Side-chain changes in a nanobody against a Hymenobacter lipoprotein

The target was a Hymenobacter lipoprotein, or possibly one domain of it: MEPEPAPADTQAAFEADFSLQHQQQAFLPGMTQPELTVRLEELKYTFCPEGLMCFVGPSAWPELNVTDAQGRTQRVVFTPFNAQRVPSTAWLDTTSVRANNRRYVFTYQRWQIVKPLGRGVYPGKSDFTLWFRINRIGK

The starting nanobody, numbered sequentially like the target, was: QVQLQESGGGLVQPGGSLRLSCAASGDISNIQTLGWYRQSPGKQRELVATILYPGFPAHVYSVKGRFTISRENAKNAWYLQMNSLKPEDTGVYYCHAKDWDERDSWGQGTQVTVSS

Co-folded model of the target and the binder:
Amino acid sequence: MEPEPAPADTQAAFEADFSLQHQQQAFLPGMTQPELTVRLEELKYTFCPEGLMCFVGPSAWPELNVTDAQGRTQRVVFTPFNAQRVPSTAWLDTTSVRANNRRYVFTYQRWQIVKPLGRGVYPGKSDFTLWFRINRIGK
Amino acid sequence: QVQLQESGGGLVQPGGSLRLSCAASGDISNIQTLGWYRQSPGKQRELVATILYPGFPAHVYSVKGRFTISRENAKNAWYLQMNSLKPEDTGVYYCHAKDWDERDSWGQGTQVTVSS
Repeated sequence: MEPEPAPADTQAAFEADFSLQHQQQAFLPGMTQPELTVRLEELKYTFCPEGLMCFVGPSAWPELNVTDAQGRTQRVVFTPFNAQRVPSTAWLDTTSVRANNRRYVFTYQRWQIVKPLGRGVYPGKSDFTLWFRINRIGK
Repeated sequence: QVQLQESGGGLVQPGGSLRLSCAASGDISNIQTLGWYRQSPGKQRELVATILYPGFPAHVYSVKGRFTISRENAKNAWYLQMNSLKPEDTGVYYCHAKDWDERDSWGQGTQVTVSS
């Protein structure tokens, strides 16, 4: 069975929230000569289907593939604990990334499943949308 | 892909216990969730218990306190300990694994019969 095609590439601004689906790529600040290219490469998650007794809430753990202006790539992994307990104004995880002879702060804001799932239905990777923000830090 | 083999089913009186075992082989490192389903005569296969990534057990309400799912990573096996069995627990029990590529693997099933 052929894998589903990746979502269309998108553009995002630094210092602003943007979203990615599994295998989606965003160009920052735009597709013309991007400073960074960010792909949601891998997504691991846990989810409690309706009808089960679960002691943990749902969580999503993204891995990004980040490409700099020279085409060099690195992996950026987020491992938030218990995302359900994060305050509504807080992010889930943050990490510092060095690329293009500077530093960036990558913030993993939140995740969501926008389509309702039926009873006992476990979501696939394509059901998730994850939100990020990338701030540029001084040289 | 993962290959699964169940064992441990049988005939037991109400109130009795059974332990089901599932042995896994193949591409085990790619397993996302694993668990046990059952199918009673004339009904659809239903989830009984699962271990959610990265290792959280969960059970349906109807078996709460009676059934316990567990995993033994060293043996690539998981188990369903079934206590206080009732006639309504009768059915064919299947072990199941779902991988990160959304492929499902099933065992062939083992019969559990709870009758006086």

All structures and outcomes here were computed, and none was confirmed by experiment.

The first step put aspartate in place of the binder's Tyr53 and phenylalanine in place of Ala58, both in CDR2, and was predicted to be strongly deleterious. Tyr53 had rested against target Lys44 and Trp61, its backbone hydrogen-bonded to Thr46, while Ala58 had met target Leu52 and Cys54. The variant had no reliable pose. Losing one ring or crowding in another could have been responsible.

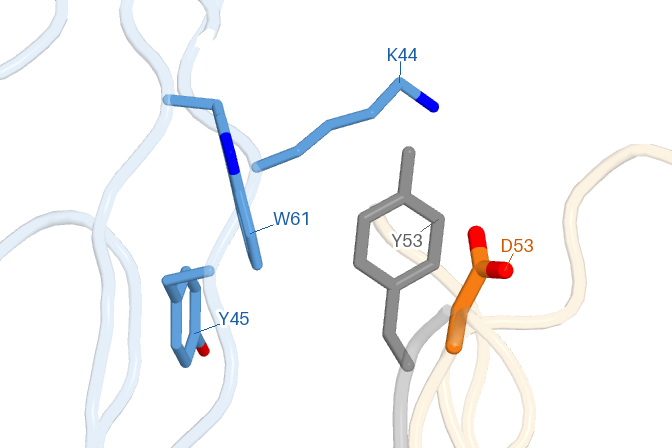
Aspartate in place of Tyr53, overlaid on the earlier pose near target Lys44, Tyr45 and Trp61, with the old side chain gray, the new one orange and target residues blue. These views use one predicted model apiece and draw its polar contacts as dashes; the text counts only contacts that most of the models share.

Phenylalanine in place of both Leu52 and Tyr53 of the binder came out far behind in the prediction. Leu52 had lain against target Tyr122. Position 53 lost only a hydroxyl, yet the binding mode became uncertain, and the paired swaps could not be judged separately.

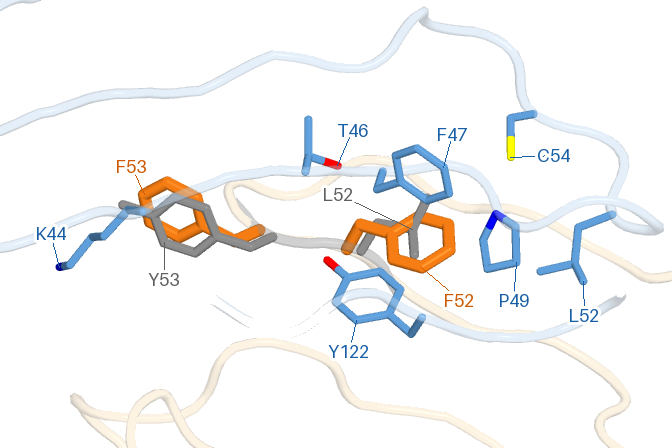
Phenylalanines at binder positions 52 and 53, with target Lys44, Pro49, Leu52 and Tyr122.

Histidine in place of the binder's Phe56, with tyrosine in place of Trp100 in CDR3, was predicted to destabilize the complex severely. Phe56 had touched target Val56, and Trp100 had spread across target Lys44, Tyr45 and Lys125. Both new rings offered less nonpolar surface, which may explain why no dependable pose emerged.

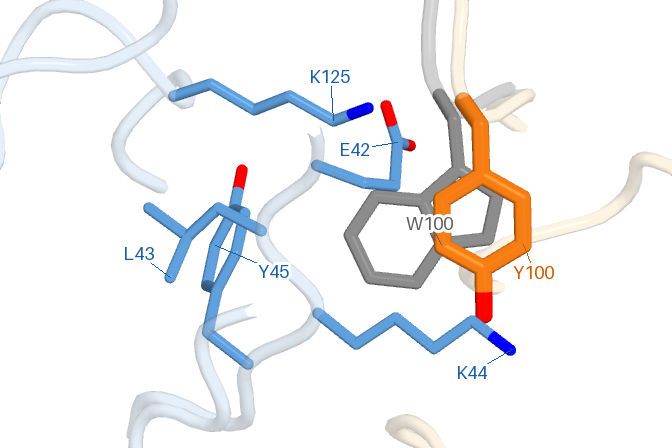
Tyrosine in place of Trp100, near target Lys44, Tyr45 and Lys125.

Valine in place of the binder's Tyr53, made alone, was predicted to be very harmful. The variant could not be placed with confidence. A short, branched side chain presumably could not cover target Lys44 and Trp61 as tyrosine had.

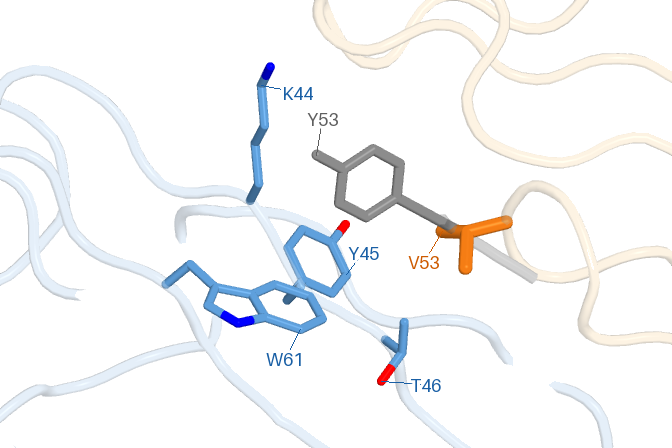
Valine in place of Tyr53, near target Lys44, Thr46 and Trp61.

The next step, alanine in place of the binder's Leu52 and aspartate in place of Glu102, fell far behind in the prediction. Leucine had reached target Tyr122, and glutamate had hydrogen-bonded to the backbone of target Lys125. Shortening either might have broken its contact, but the pose was too uncertain to tell.

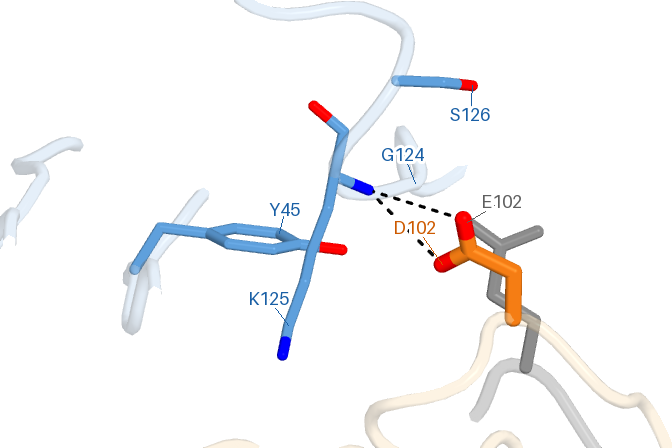
Aspartate in place of Glu102, near target Lys125 and Ser126.

Glycine in place of the binder's Thr50 was predicted to be deleterious, and left the pose in doubt. Threonine had only grazed target Leu52, so lost contact explained little. Glycine may have loosened the base of CDR2.

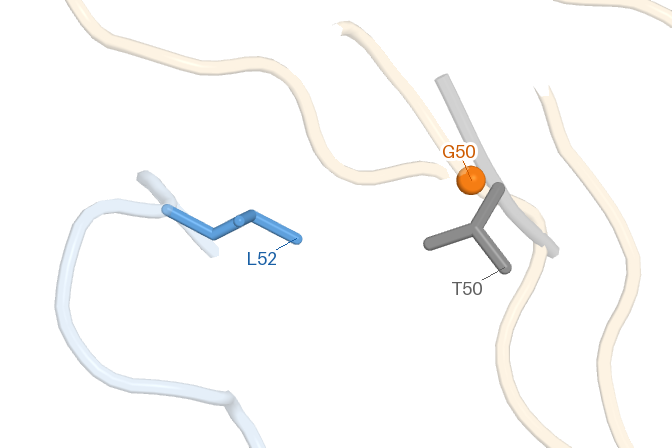
Glycine in place of Thr50, near target Leu52.

Proline in place of the binder's Gln32 in CDR1, with lysine in place of Leu52, was predicted to be highly destabilizing. Gln32 had hydrogen-bonded to target Tyr45 and leaned on both Tyr45 and Tyr122. Proline could not offer that side-chain bond, and lysine brought charge to a largely nonpolar patch. No credible pose resulted, and the starting design remained the running best.

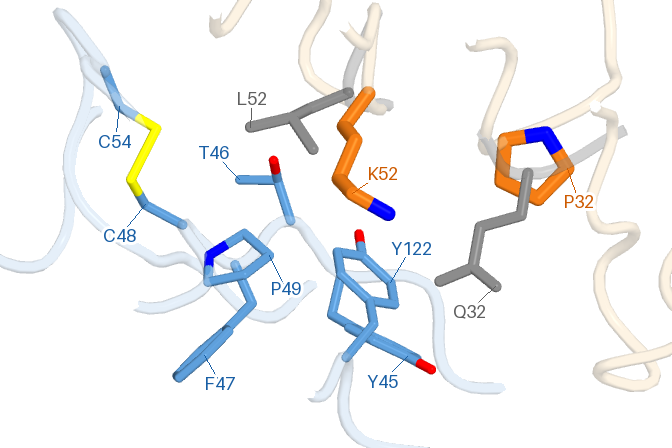
Proline at binder position 32 and lysine at 52, overlaid on the earlier pose near target Tyr45, Pro49 and Tyr122.

Methionine in place of the binder's Thr33 was predicted to be beneficial and gave a new running best. Like threonine, it lay against target Tyr122. The binder's Leu47 and Leu52 gained contact with target Pro49, while its Tyr61 left target Gly51. The longer, flexible side chain may have let the nonpolar surfaces settle together more closely.

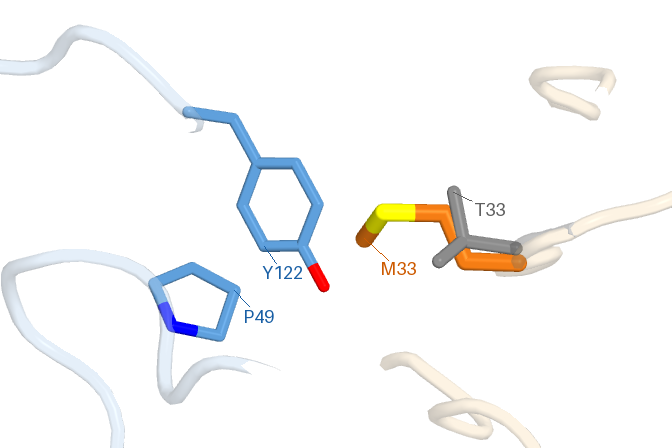
Methionine in place of Thr33, near target Pro49 and Tyr122.

Tyrosine in place of the binder's Phe56 was predicted to be neutral and was not kept. Either ring sat against target Val56, and the hydroxyl found no evident partner.

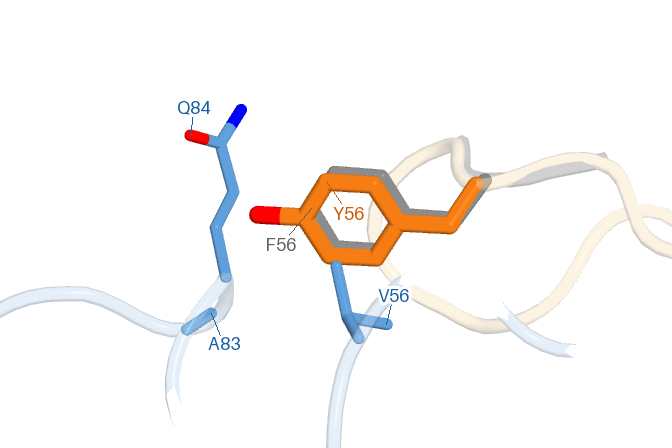
Tyrosine in place of Phe56, near target Val56, Ala83 and Gln84.

Phenylalanine in place of the binder's Leu52, with tyrosine in place of His59, was predicted to stabilize the complex, and both entered the running best. Where leucine had been resting on target Pro49, Phe52 also reached target Leu52 and Tyr122. Tyr59 preserved the backbone-to-backbone hydrogen bond with target Met53 and added packing against Met53 and Phe55. Elsewhere, the binder's Pro54 met target Trp61, its Phe56 met Thr46, and its Gln32 shifted its packing from Tyr45 to Tyr122, while its Leu47 left Pro49. Both larger rings plausibly filled nonpolar space, though neither was tested alone. The result also cast suspicion on position 53 in the earlier double phenylalanine variant.

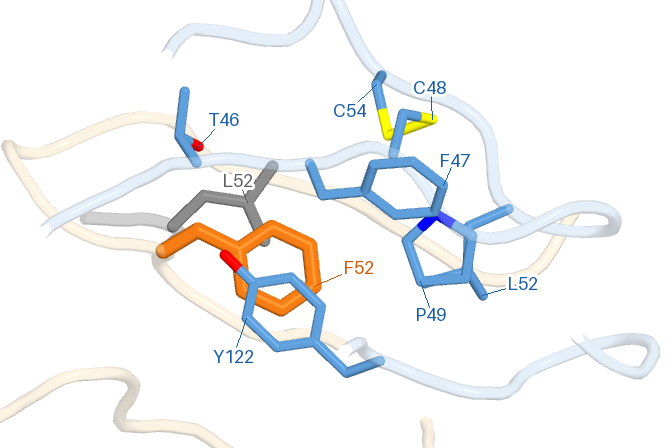
Phenylalanine in place of binder Leu52, among target Pro49, Leu52 and Tyr122.

Serine in place of the binder's Ile31, with tyrosine in place of Phe56, came out ahead in the prediction, and both were carried forward. Neither residue at position 31 held a steady target contact, and Tyr56 touched target Thr46 and Val56 just as phenylalanine had. The contacts did not explain the gain. The earlier neutral result for Tyr56 hinted at a role for serine, but came from a different background.

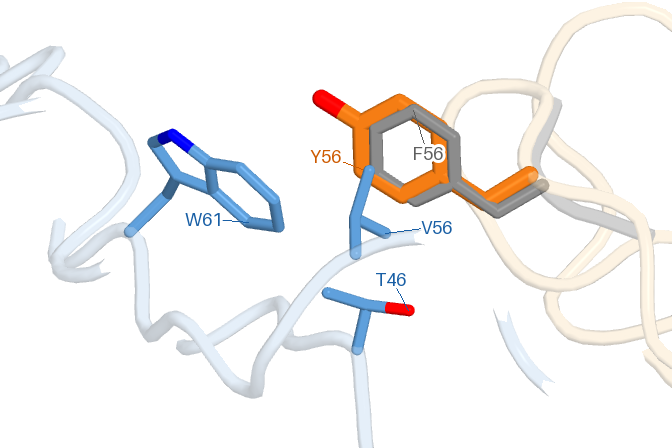
Tyrosine in place of Phe56, near target Thr46, Val56 and Trp61.

Leucine in place of the binder's Tyr53 was predicted to be severely deleterious, with no trustworthy pose. As with valine, nonpolar character was apparently not enough beside target Lys44 and Trp61.

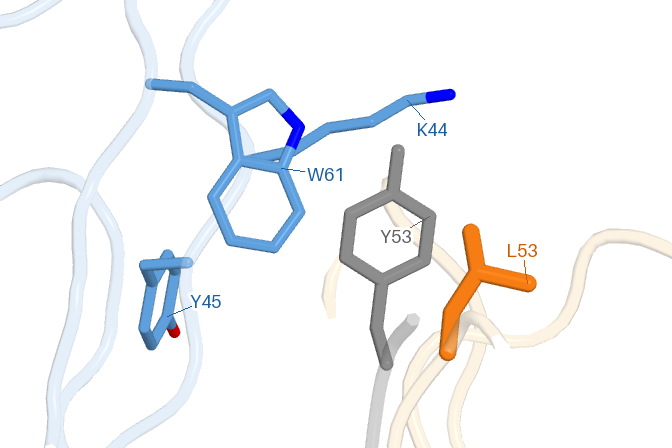
Leucine in place of Tyr53, near target Lys44, Tyr45 and Trp61.

Alanine in place of the binder's Asn30 was predicted to be harmless, and the running best stood. A hydrogen bond to target Lys44 gave way to a glancing contact, suggesting that the bond had contributed little, as is common where water competes.

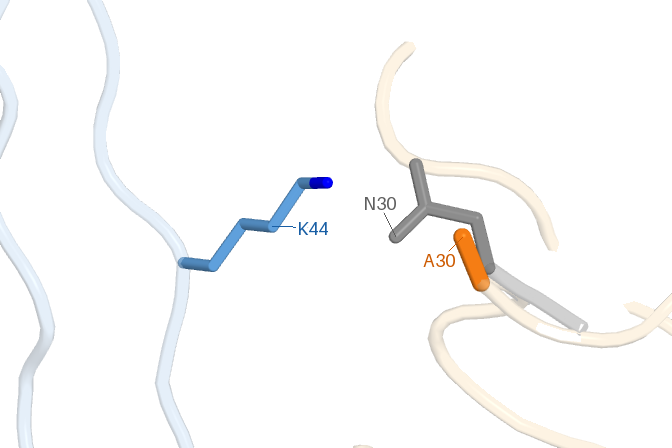
Alanine in place of Asn30, near target Lys44.

Isoleucine in place of the binder's Tyr53, with methionine in place of Pro57, was predicted to do great harm. Proline had merely brushed target Met53, Cys54 and Phe55, though it may have shaped CDR2. The pose was again unresolved, in keeping with the other losses of Tyr53.

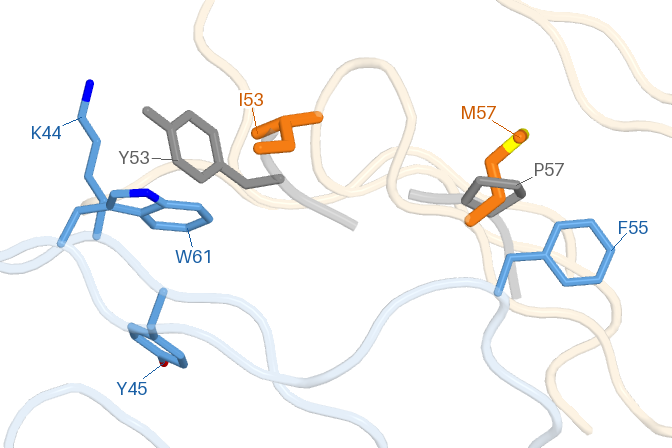
Isoleucine at binder position 53 and methionine at 57, near target Lys44, Phe55 and Trp61.

Histidine in place of the binder's Asn30, with tyrosine in place of Phe52, came out behind in the prediction. His30 lost the bond to target Lys44, and Tyr52 kept target Pro49 and Tyr122 but lost target Leu52. Since alanine had given up the same bond harmlessly, a hydroxyl in the nonpolar patch seemed the likelier cause, although histidine was not cleared.

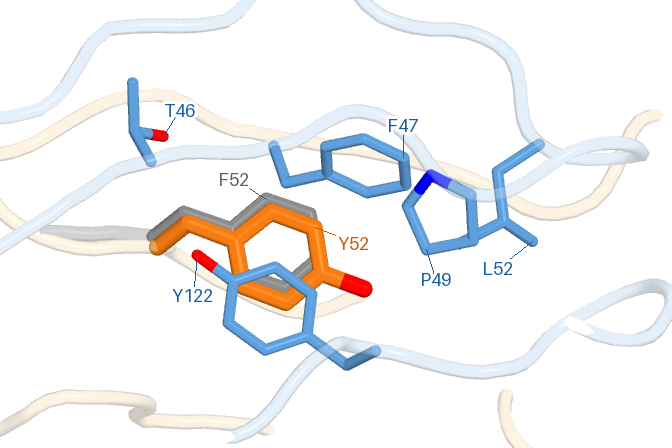
Tyrosine in place of Phe52, near target Pro49, Leu52 and Tyr122.

Lysine in place of the binder's Tyr53, with histidine in place of Tyr59, was predicted to destabilize the complex greatly, and no firm pose was found. Lysine would have set a positive charge near target Lys44, while histidine removed the ring that had covered target Met53 and Phe55. Earlier designs had docked with His59, so position 53 was the stronger suspect.

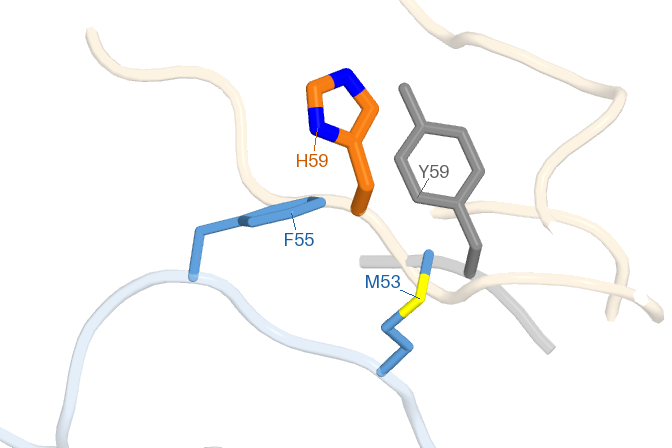
Histidine in place of Tyr59, overlaid on the earlier pose near target Met53 and Phe55.

Serine in place of the binder's Met33, with histidine in place of Tyr56, was predicted to be neutral and was not adopted. Serine had no steady hold on target Tyr122, while histidine still met target Thr46 and Val56. Phe52 may by then have covered Tyr122 well enough. The tolerance of His56 also pointed tentatively to the loss of Trp100 as the trouble when those two positions had changed together.

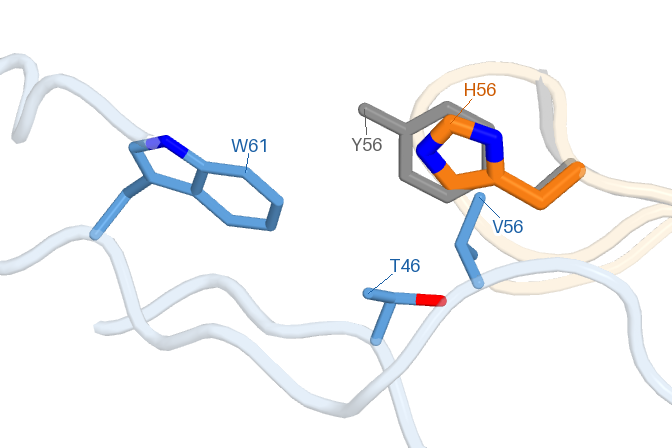
Histidine in place of Tyr56, near target Thr46, Val56 and Trp61.

The best design overall carried Ser31, Met33, Phe52, Tyr56 and Tyr59. It came out far ahead of the start in the prediction, with a confidently modelled interface, and its sequence was: QVQLQESGGGLVQPGGSLRLSCAASGDISNSQMLGWYRQSPGKQRELVATIFYPGYPAYVYSVKGRFTISRENAKNAWYLQMNSLKPEDTGVYYCHAKDWDERDSWGQGTQVTVSS

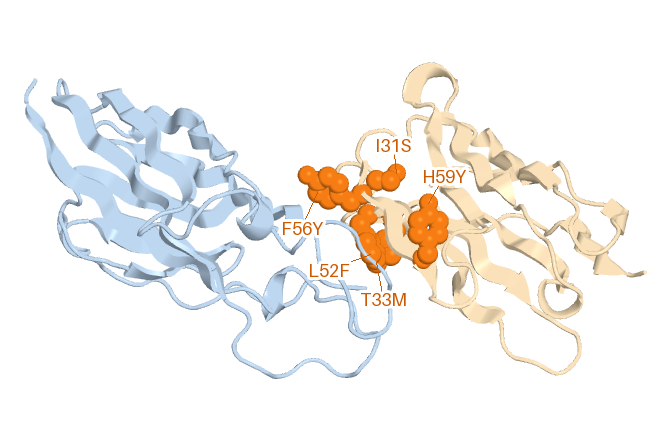
The final complex, with the target pale blue, the binder pale orange and the side chains that differ from the start as orange spheres.

For this target, the predictions favored aromatic side chains from CDR2, above all the binder's Tyr53 against target Lys44 and Trp61. Every variant lacking it fared far worse. They also favored, as a pair, Phe52 against target Pro49, Leu52 and Tyr122, and Tyr59 against target Met53 and Phe55, with its backbone bond intact. The binder's Trp100, Gln32 and Glu102 appeared worth keeping, though each was changed only alongside another residue. Met33 helped when introduced but later seemed dispensable, position 56 accepted several kinds of ring, and position 30 did not need its hydrogen bond. The predictions argued against aliphatic or charged residues at 53, glycine at 50 and, less certainly, small or polar residues at 52.